Researcher: The target is a GAF domain-containing protein from Enterococcus.

Target sequence: MTDQIQQRIDQIKEELQVDFVALALSTVNEMTKVRVIRWKYVAGNTNHYYQRIRLQVGKGIGGIVWRTGRAYQATDLQKQPEKLVELPITRMEKLESIAAFPALEQGEVKGVLLVGYREKTIITEDFLTVAKDKTDELVVYL

Starting minibinder: HLSMDEAAEEFQNIMERAFLNFSFVVYYDPETGSVHGYILGPKPFYFKVDEETFKKILEEAREAYKEGRAEEFLKELREKYGR

The two are predicted to dock like this:
């Protein structure tokens, strides 16, 4: 089960030709009802600091996409320190251009897929369409 | 004999207990000898400090948490080290 998701994450990195891929999943604390979002699967990472990331809804890339249910993208990030403060994974992996997509099942967010480049890269509409389709494919494993 | 990884984890745990609606990310980078912290609250900030400075920060966090002064501690942390 876990092996299948990691294999798919590795394939997505190769198919999209990006430098970094990460998939966030969540759990809900039954007592506090707080949802915690963590980056559970990565490919192309240069370190393991992503394991320290625990996000609430609305915090960080994962939390923002989880809250809105909408794709997010940004570019030229290393020149925008005010954004990097709020996006730990981006600074940790030195990402310049990113797109993140909700994995939706009947309107409910089940995960967040982040893809990124370490160089400034134009993210086209065709790229976004393909990346969204690959994110939708992940839902069957979630 | 607490490792810097364990120190970073303890600090993150203390802050998470003190601030329920914040997110915190704290980790140690052994290549630079620095601790990195992200405080994701209403006024988000980042810090990067050396090992000696972080050990003092952690001790202050422990004391502030025990004494119920976590908000004061966080304001001081932001003022002194925030980026």
């Amino acid at each position: 089960m876990t092996d299948q998701i990691q294999q798919r994450i590795d394939q997505i990195k190769e198919e999209l030709q990006v430098d970094f891929v990460a998939l966030a999943l969540s759990t809900v604390n039954e007592m506090t009802k707080v949802r915690v979002i963590r980056w559970k699967y990565v490919a192309g990472n240069t370190n393991h600091y992503y394991q320290r990331i625990r996000l609430q809804v609305g915090k960080g890339i994962g939390g923002i996409v989880w809250r809105t249910g909408r794709a997010y993208q940004a570019t030229d990030l290393q020149k925008q320190p005010e954004k990097l403060v709020e996006l730990p994974i981006t600074r940790m992996e030195k990402l310049e251009s990113i797109a993140a997509f909700p994995a939706l099942e009947q309107g409910e967010v089940k995960g967040v897929l982040l893809v990124g480049y370490r160089e400034k890269t134009i993210i086209t509409e065709d790229f976004l369409t393909v990346a969204k389709d690959k994110t939708d494919e992940l839902v069957v494993y979630l | 004999h607490l490792s810097m990884d364990e120190a970073a984890e303890e600090f993150q745990n203390i802050m998470e207990r003190a601030f329920l609606n914040f997110s915190f990310v704290v980790y140690y980078d052994p290549e630079t000898g620095s601790v990195h912290g992200y405080i994701l609250g209403p006024k988000p900030f980042y810090f990067k400090v050396d090992e000696e400075t972080f050990k003092k920060i952690l001790e202050e966090a422990r004391e502030a948490y025990k004494e119920g002064r976590a908000e004061e501690f966080l304001k001081e942390l932001r003022e002194k080290y925030g980026r």

Modeller: Every structure and effect on binding here is computed, a presumably reasonable guess rather than a measurement.

Researcher: Binder F24, in the first strand, only grazes target R52 and R54. Is F24I bad news for binding?

Modeller: No, it is predicted to be good news, and this design becomes the incumbent, the best so far. I24 stays peripheral, while binder G41 gains a backbone hydrogen bond to target K59 and a few other contacts lapse. Beta-branched isoleucine may suit the strand better.

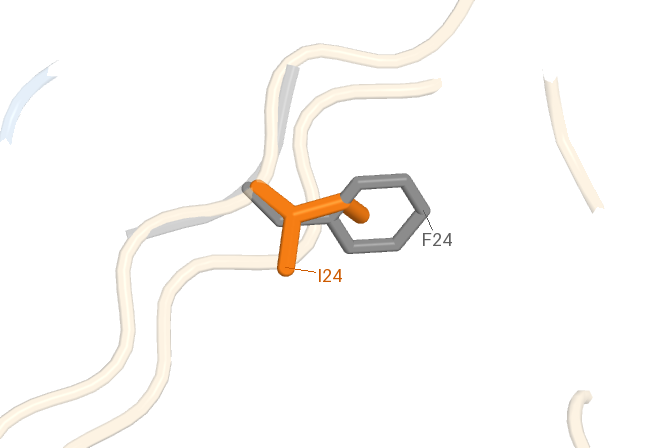
F24I, with the old side chain gray and the new orange; target residues, otherwise blue, are too distant to draw. Dashes in these pictures mark polar contacts in a single prediction; the description keeps to bonds found in a majority of the models.

Researcher: Binder L40, in the second strand, rests against target P88. Your verdict on L40Q: tighter, looser or the same?

Modeller: Far looser, by prediction. No reliable bound arrangement emerges, so the new contacts are unknown. A polar amide is probably a poor partner for proline's nonpolar ring.

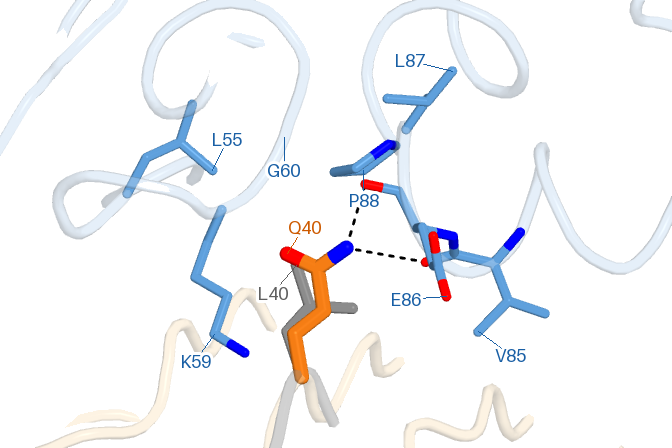
L40Q among target residues including K59, E86 and P88.

Researcher: Binder Y46, in the third strand, lies against target V85 and R91. How would you describe the impact of Y46D?

Modeller: Negative, the prediction says. D46 forms a salt bridge with R91 but gives up the packing, and binder Y38 loses its hydrogen bond to that arginine. The charge pair apparently cannot replace a broad aromatic surface.

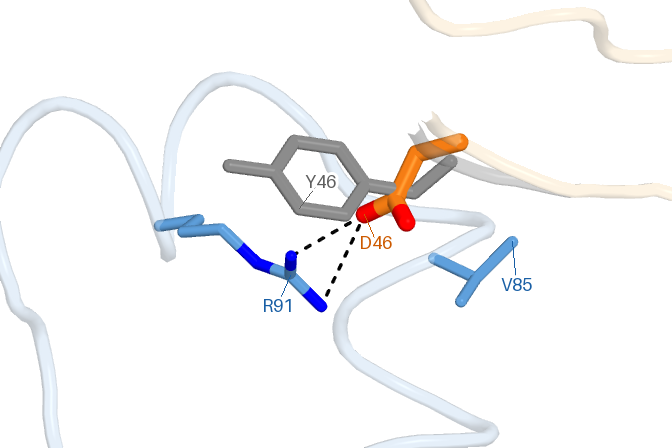
Y46D beside target V85 and R91.

Researcher: Binder V26, in the first strand, hydrogen-bonds through its backbone to target R52. Imagine the incumbent with only V26A changed. How would affinity compare?

Modeller: Predicted affinity is higher, so V26A is carried forward. A26 keeps that bond, and the backbone bond to target K59 passes from binder G41 to L40. A smaller side chain may let the sheet settle differently, but the contacts offer no clear explanation.

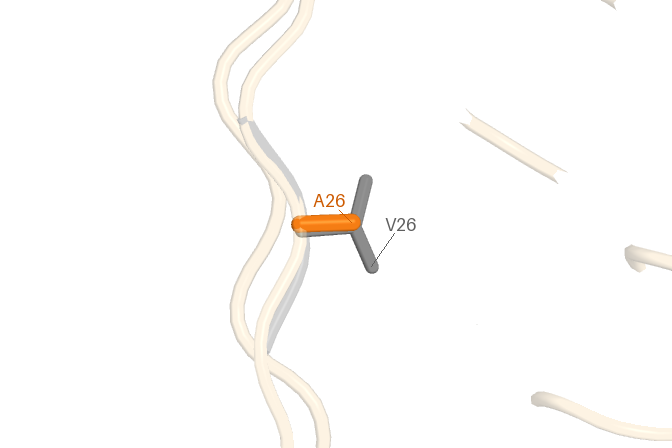
V26A, with no target residue near enough to draw.

Researcher: Binder S23, also in the first strand, nestles against target L55 and K59 and hydrogen-bonds to the backbone of Q56. I need something at least as good as the incumbent. Does S23Y clear that bar?

Modeller: No, it is predicted to fall far short, with no dependable placement on the target. The bulky ring probably cannot fit where serine does.

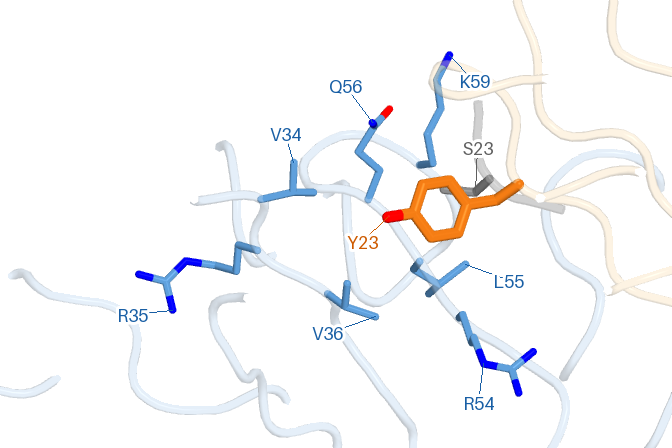
S23Y among target residues including L55, Q56 and K59.

Researcher: Binder Y28, further along that strand, just brushes target Y49. Where does Y28F land relative to the incumbent?

Modeller: On par in the predictions, so Y28 stays. F28 is equally marginal, suggesting the hydroxyl contributes little.

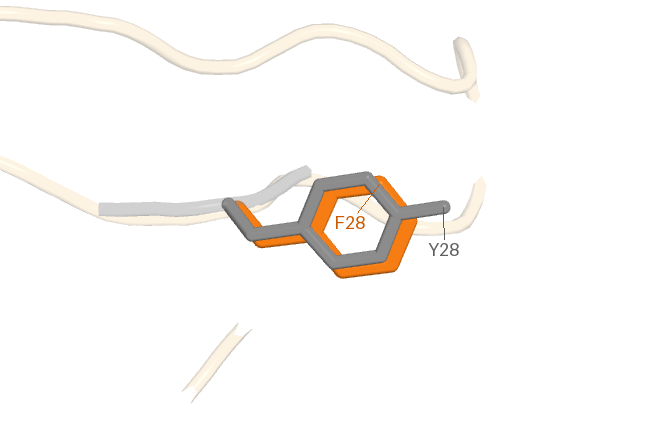
Y28F, with no target residue within drawing range.

Researcher: In the first strand, binder F22 makes a backbone hydrogen bond to target Q56, while binder D29 touches and hydrogen-bonds to target Y49. Is F22Y+D29E bad news?

Modeller: No, modelled binding improves, and both mutations join the incumbent. Y22 keeps the backbone bond, E29 lies against Y49 without the hydrogen bond, and binder Y38 gains contact with target V85. That added packing may help, but neither mutation can be credited alone.

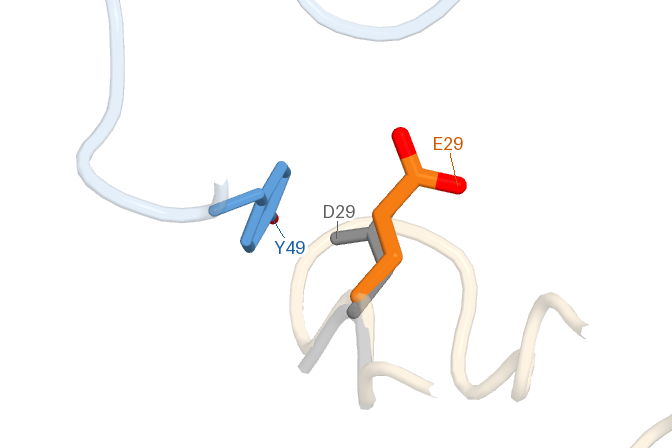
D29E next to target Y49.

Researcher: Binder Y27, in the same strand, sits against target Y49, R52 and M92. Is Y27F tighter, looser or the same?

Modeller: Looser, as computed. F27 keeps all three partners, but contacts shift elsewhere, and the losses include backbone bonds from binder A8 and L40 to target R52 and K59 respectively. The hydroxyl may help position the binder, though no direct bond shows how.

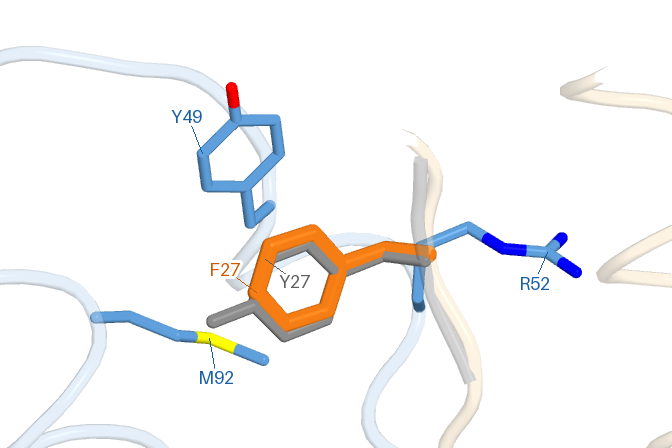
Y27F with target Y49, R52 and M92.

Researcher: Binder A8, in the first helix, has a backbone hydrogen bond to target R52. What impact does A8G have?

Modeller: The expected impact is negligible, and A8 remains. G8 hardly reaches R52, but the backbone of binder D5 takes over the bond, which may compensate.

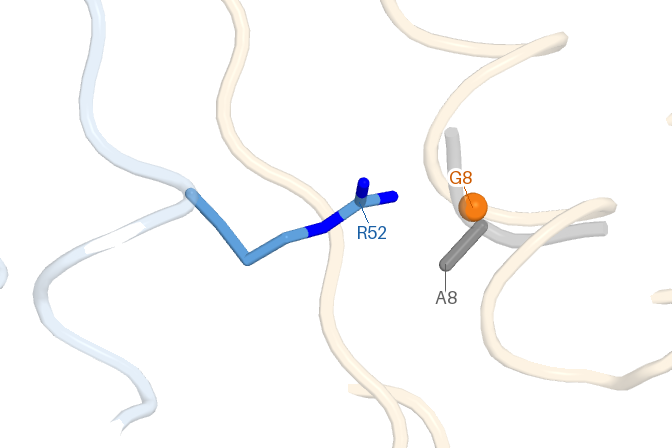
A8G near target R52.

Researcher: Binder Q12, in that helix, hydrogen-bonds to the backbone of target R52, and binder F45, in the third strand, skims target V85. How would a version differing only by Q12K+F45L compare?

Modeller: Its predicted affinity is lower. L45 still skims V85, while K12 loses the bond and brings positive charge against target R54. Binder N13 also loses its bond to R54, though binder D5 and E9 gain salt bridges. Disturbing this polar network may cost something, but F45L could also be responsible.

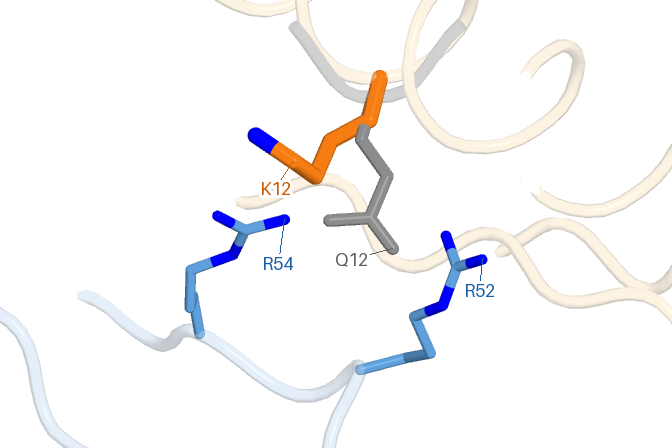
Q12K beside target R52 and R54.

Researcher: Binder N21, in a loop, lightly touches target Q56 and K59. Is N21D at least as good as the incumbent?

Modeller: Yes, it is predicted to match it, without replacing it. D21 gains a backbone bond to K59 as binder L40 loses one, plausibly an even trade.

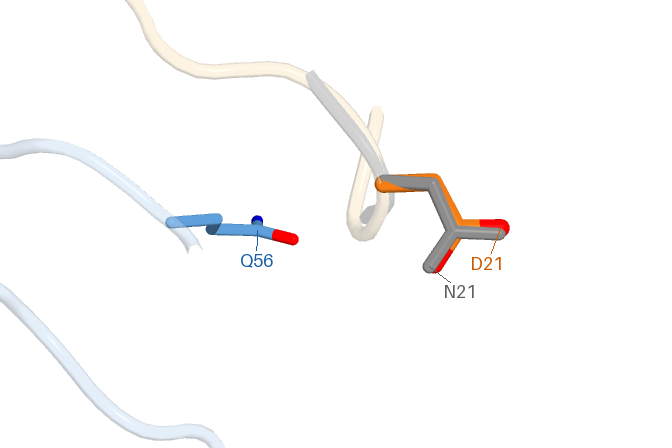
N21D near target Q56.

Researcher: Binder Q12 bonds to the backbone of target R52, and binder loop residue P30 grazes target Y49. Where does Q12R+P30E land?

Modeller: On par, as modelled, so neither is kept. E30 stays marginal. Like lysine, R12 loses the bond and sits against target R54, so charge repulsion alone cannot explain the earlier decline. New backbone bonds from binder D5 and N21 may compensate, but the accompanying mutations cloud the comparison.

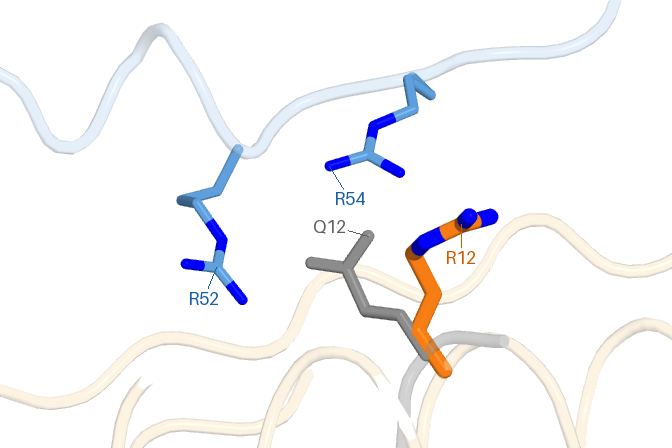
Q12R beside target R52 and R54.

Researcher: Binder L40 now contacts target K59 and P88, with a backbone bond to K59. Is L40N bad news?

Modeller: Yes, predicted binding is far worse. N40 only brushes target K59, G60 and E86, and binder S23 loses its hold on target L55 and Q56, bonding to the backbone of R54 instead. As with glutamine, an amide seems unable to supply leucine's hydrophobic packing.

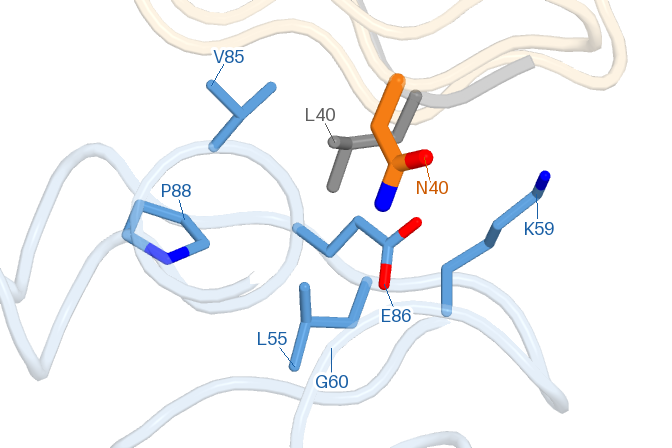
L40N among target residues including K59, G60, E86 and P88.

Researcher: Binder K48, in the third strand, has no lasting contact with the target. Your verdict on K48S?

Modeller: The same predicted binding, so K48 stays. Serine does not engage the target either, which probably explains the indifference.

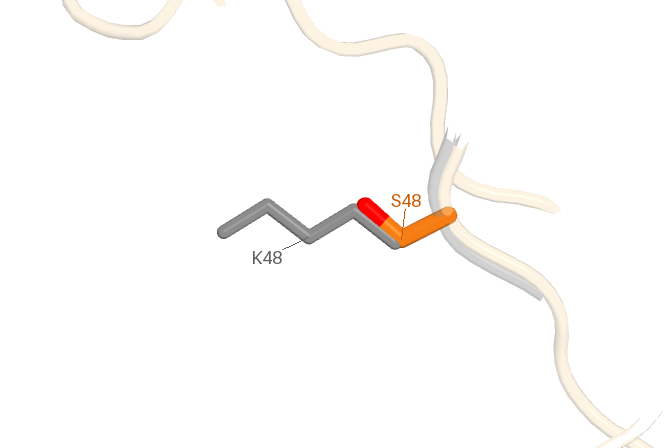
K48S, with no target residue close enough to show.

Researcher: Binder R83, at the chain's end, scarcely meets target V85. How would you describe the impact of R83E?

Modeller: Negligible in the predictions, and the incumbent stands. E83 is just as peripheral, so its charge seems to matter little.

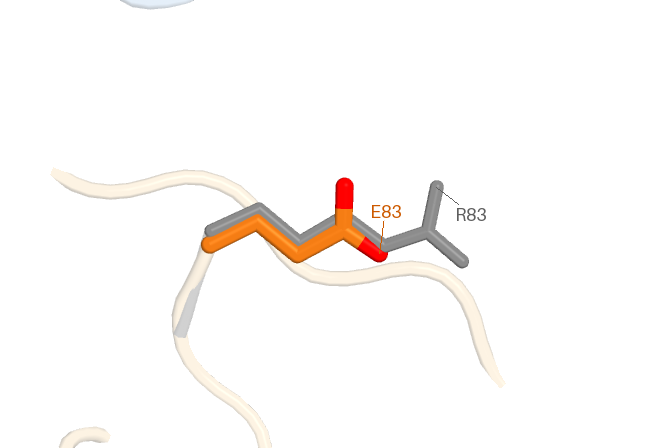
R83E, with the target too distant to draw.

Researcher: Binder E9, in the first helix, leans on target R52 and forms a salt bridge with it. Imagine only E9D changed. How would affinity compare?

Modeller: Computed affinity is comparable, and E9 is retained. D9 preserves both interactions, so the shorter acid appears to reach well enough.

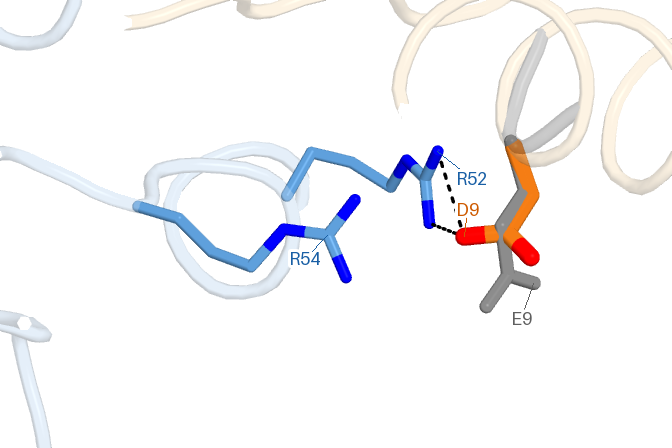
E9D with target R52 and R54.

Researcher: Which design is best overall?

Modeller: The one carrying F22Y+F24I+V26A+D29E, predicted to bind far better than the start, with a confidently modelled interface.

Its sequence: HLSMDEAAEEFQNIMERAFLNYSIVAYYEPETGSVHGYILGPKPFYFKVDEETFKKILEEAREAYKEGRAEEFLKELREKYGR

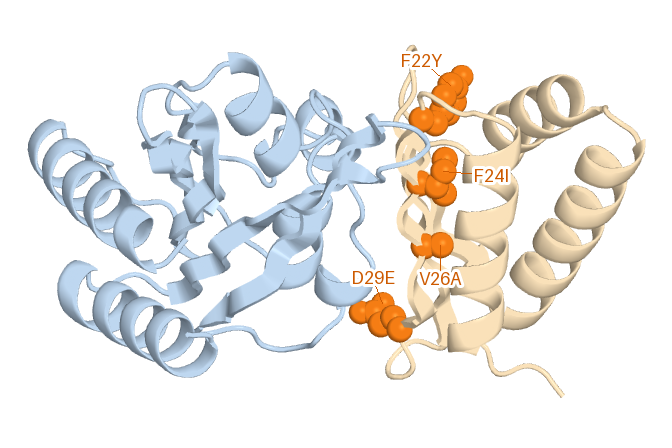
The final complex, with the target pale blue, the binder pale orange and side chains differing from the start as orange spheres.

Researcher: What does this target want from a binder?

Modeller: The predictions favor a first strand that hydrogen-bonds through its backbone to target R52 and Q56. It carries a small serine at 23 against target L55 and K59, and tyrosine at 27 against target Y49, R52 and M92. Binder I24, A26 and the pair Y22 and E29 are favored too, though they add no direct contacts.

Next to that strand, the predictions favor hydrophobic binder L40 on target P88, and aromatic binder Y38 and Y46 on target V85 and R91. From the helix, acidic E9 and E16 and neutral, polar Q12 and N13 meet target R52 and R54.

Avoid bulk at binder position 23 and polar amides at 40, which bring the largest predicted losses. Also avoid trading the ring at 46 for a short acid or removing the hydroxyl at 27. Positive charge at 12 shows no predicted benefit in either pairing.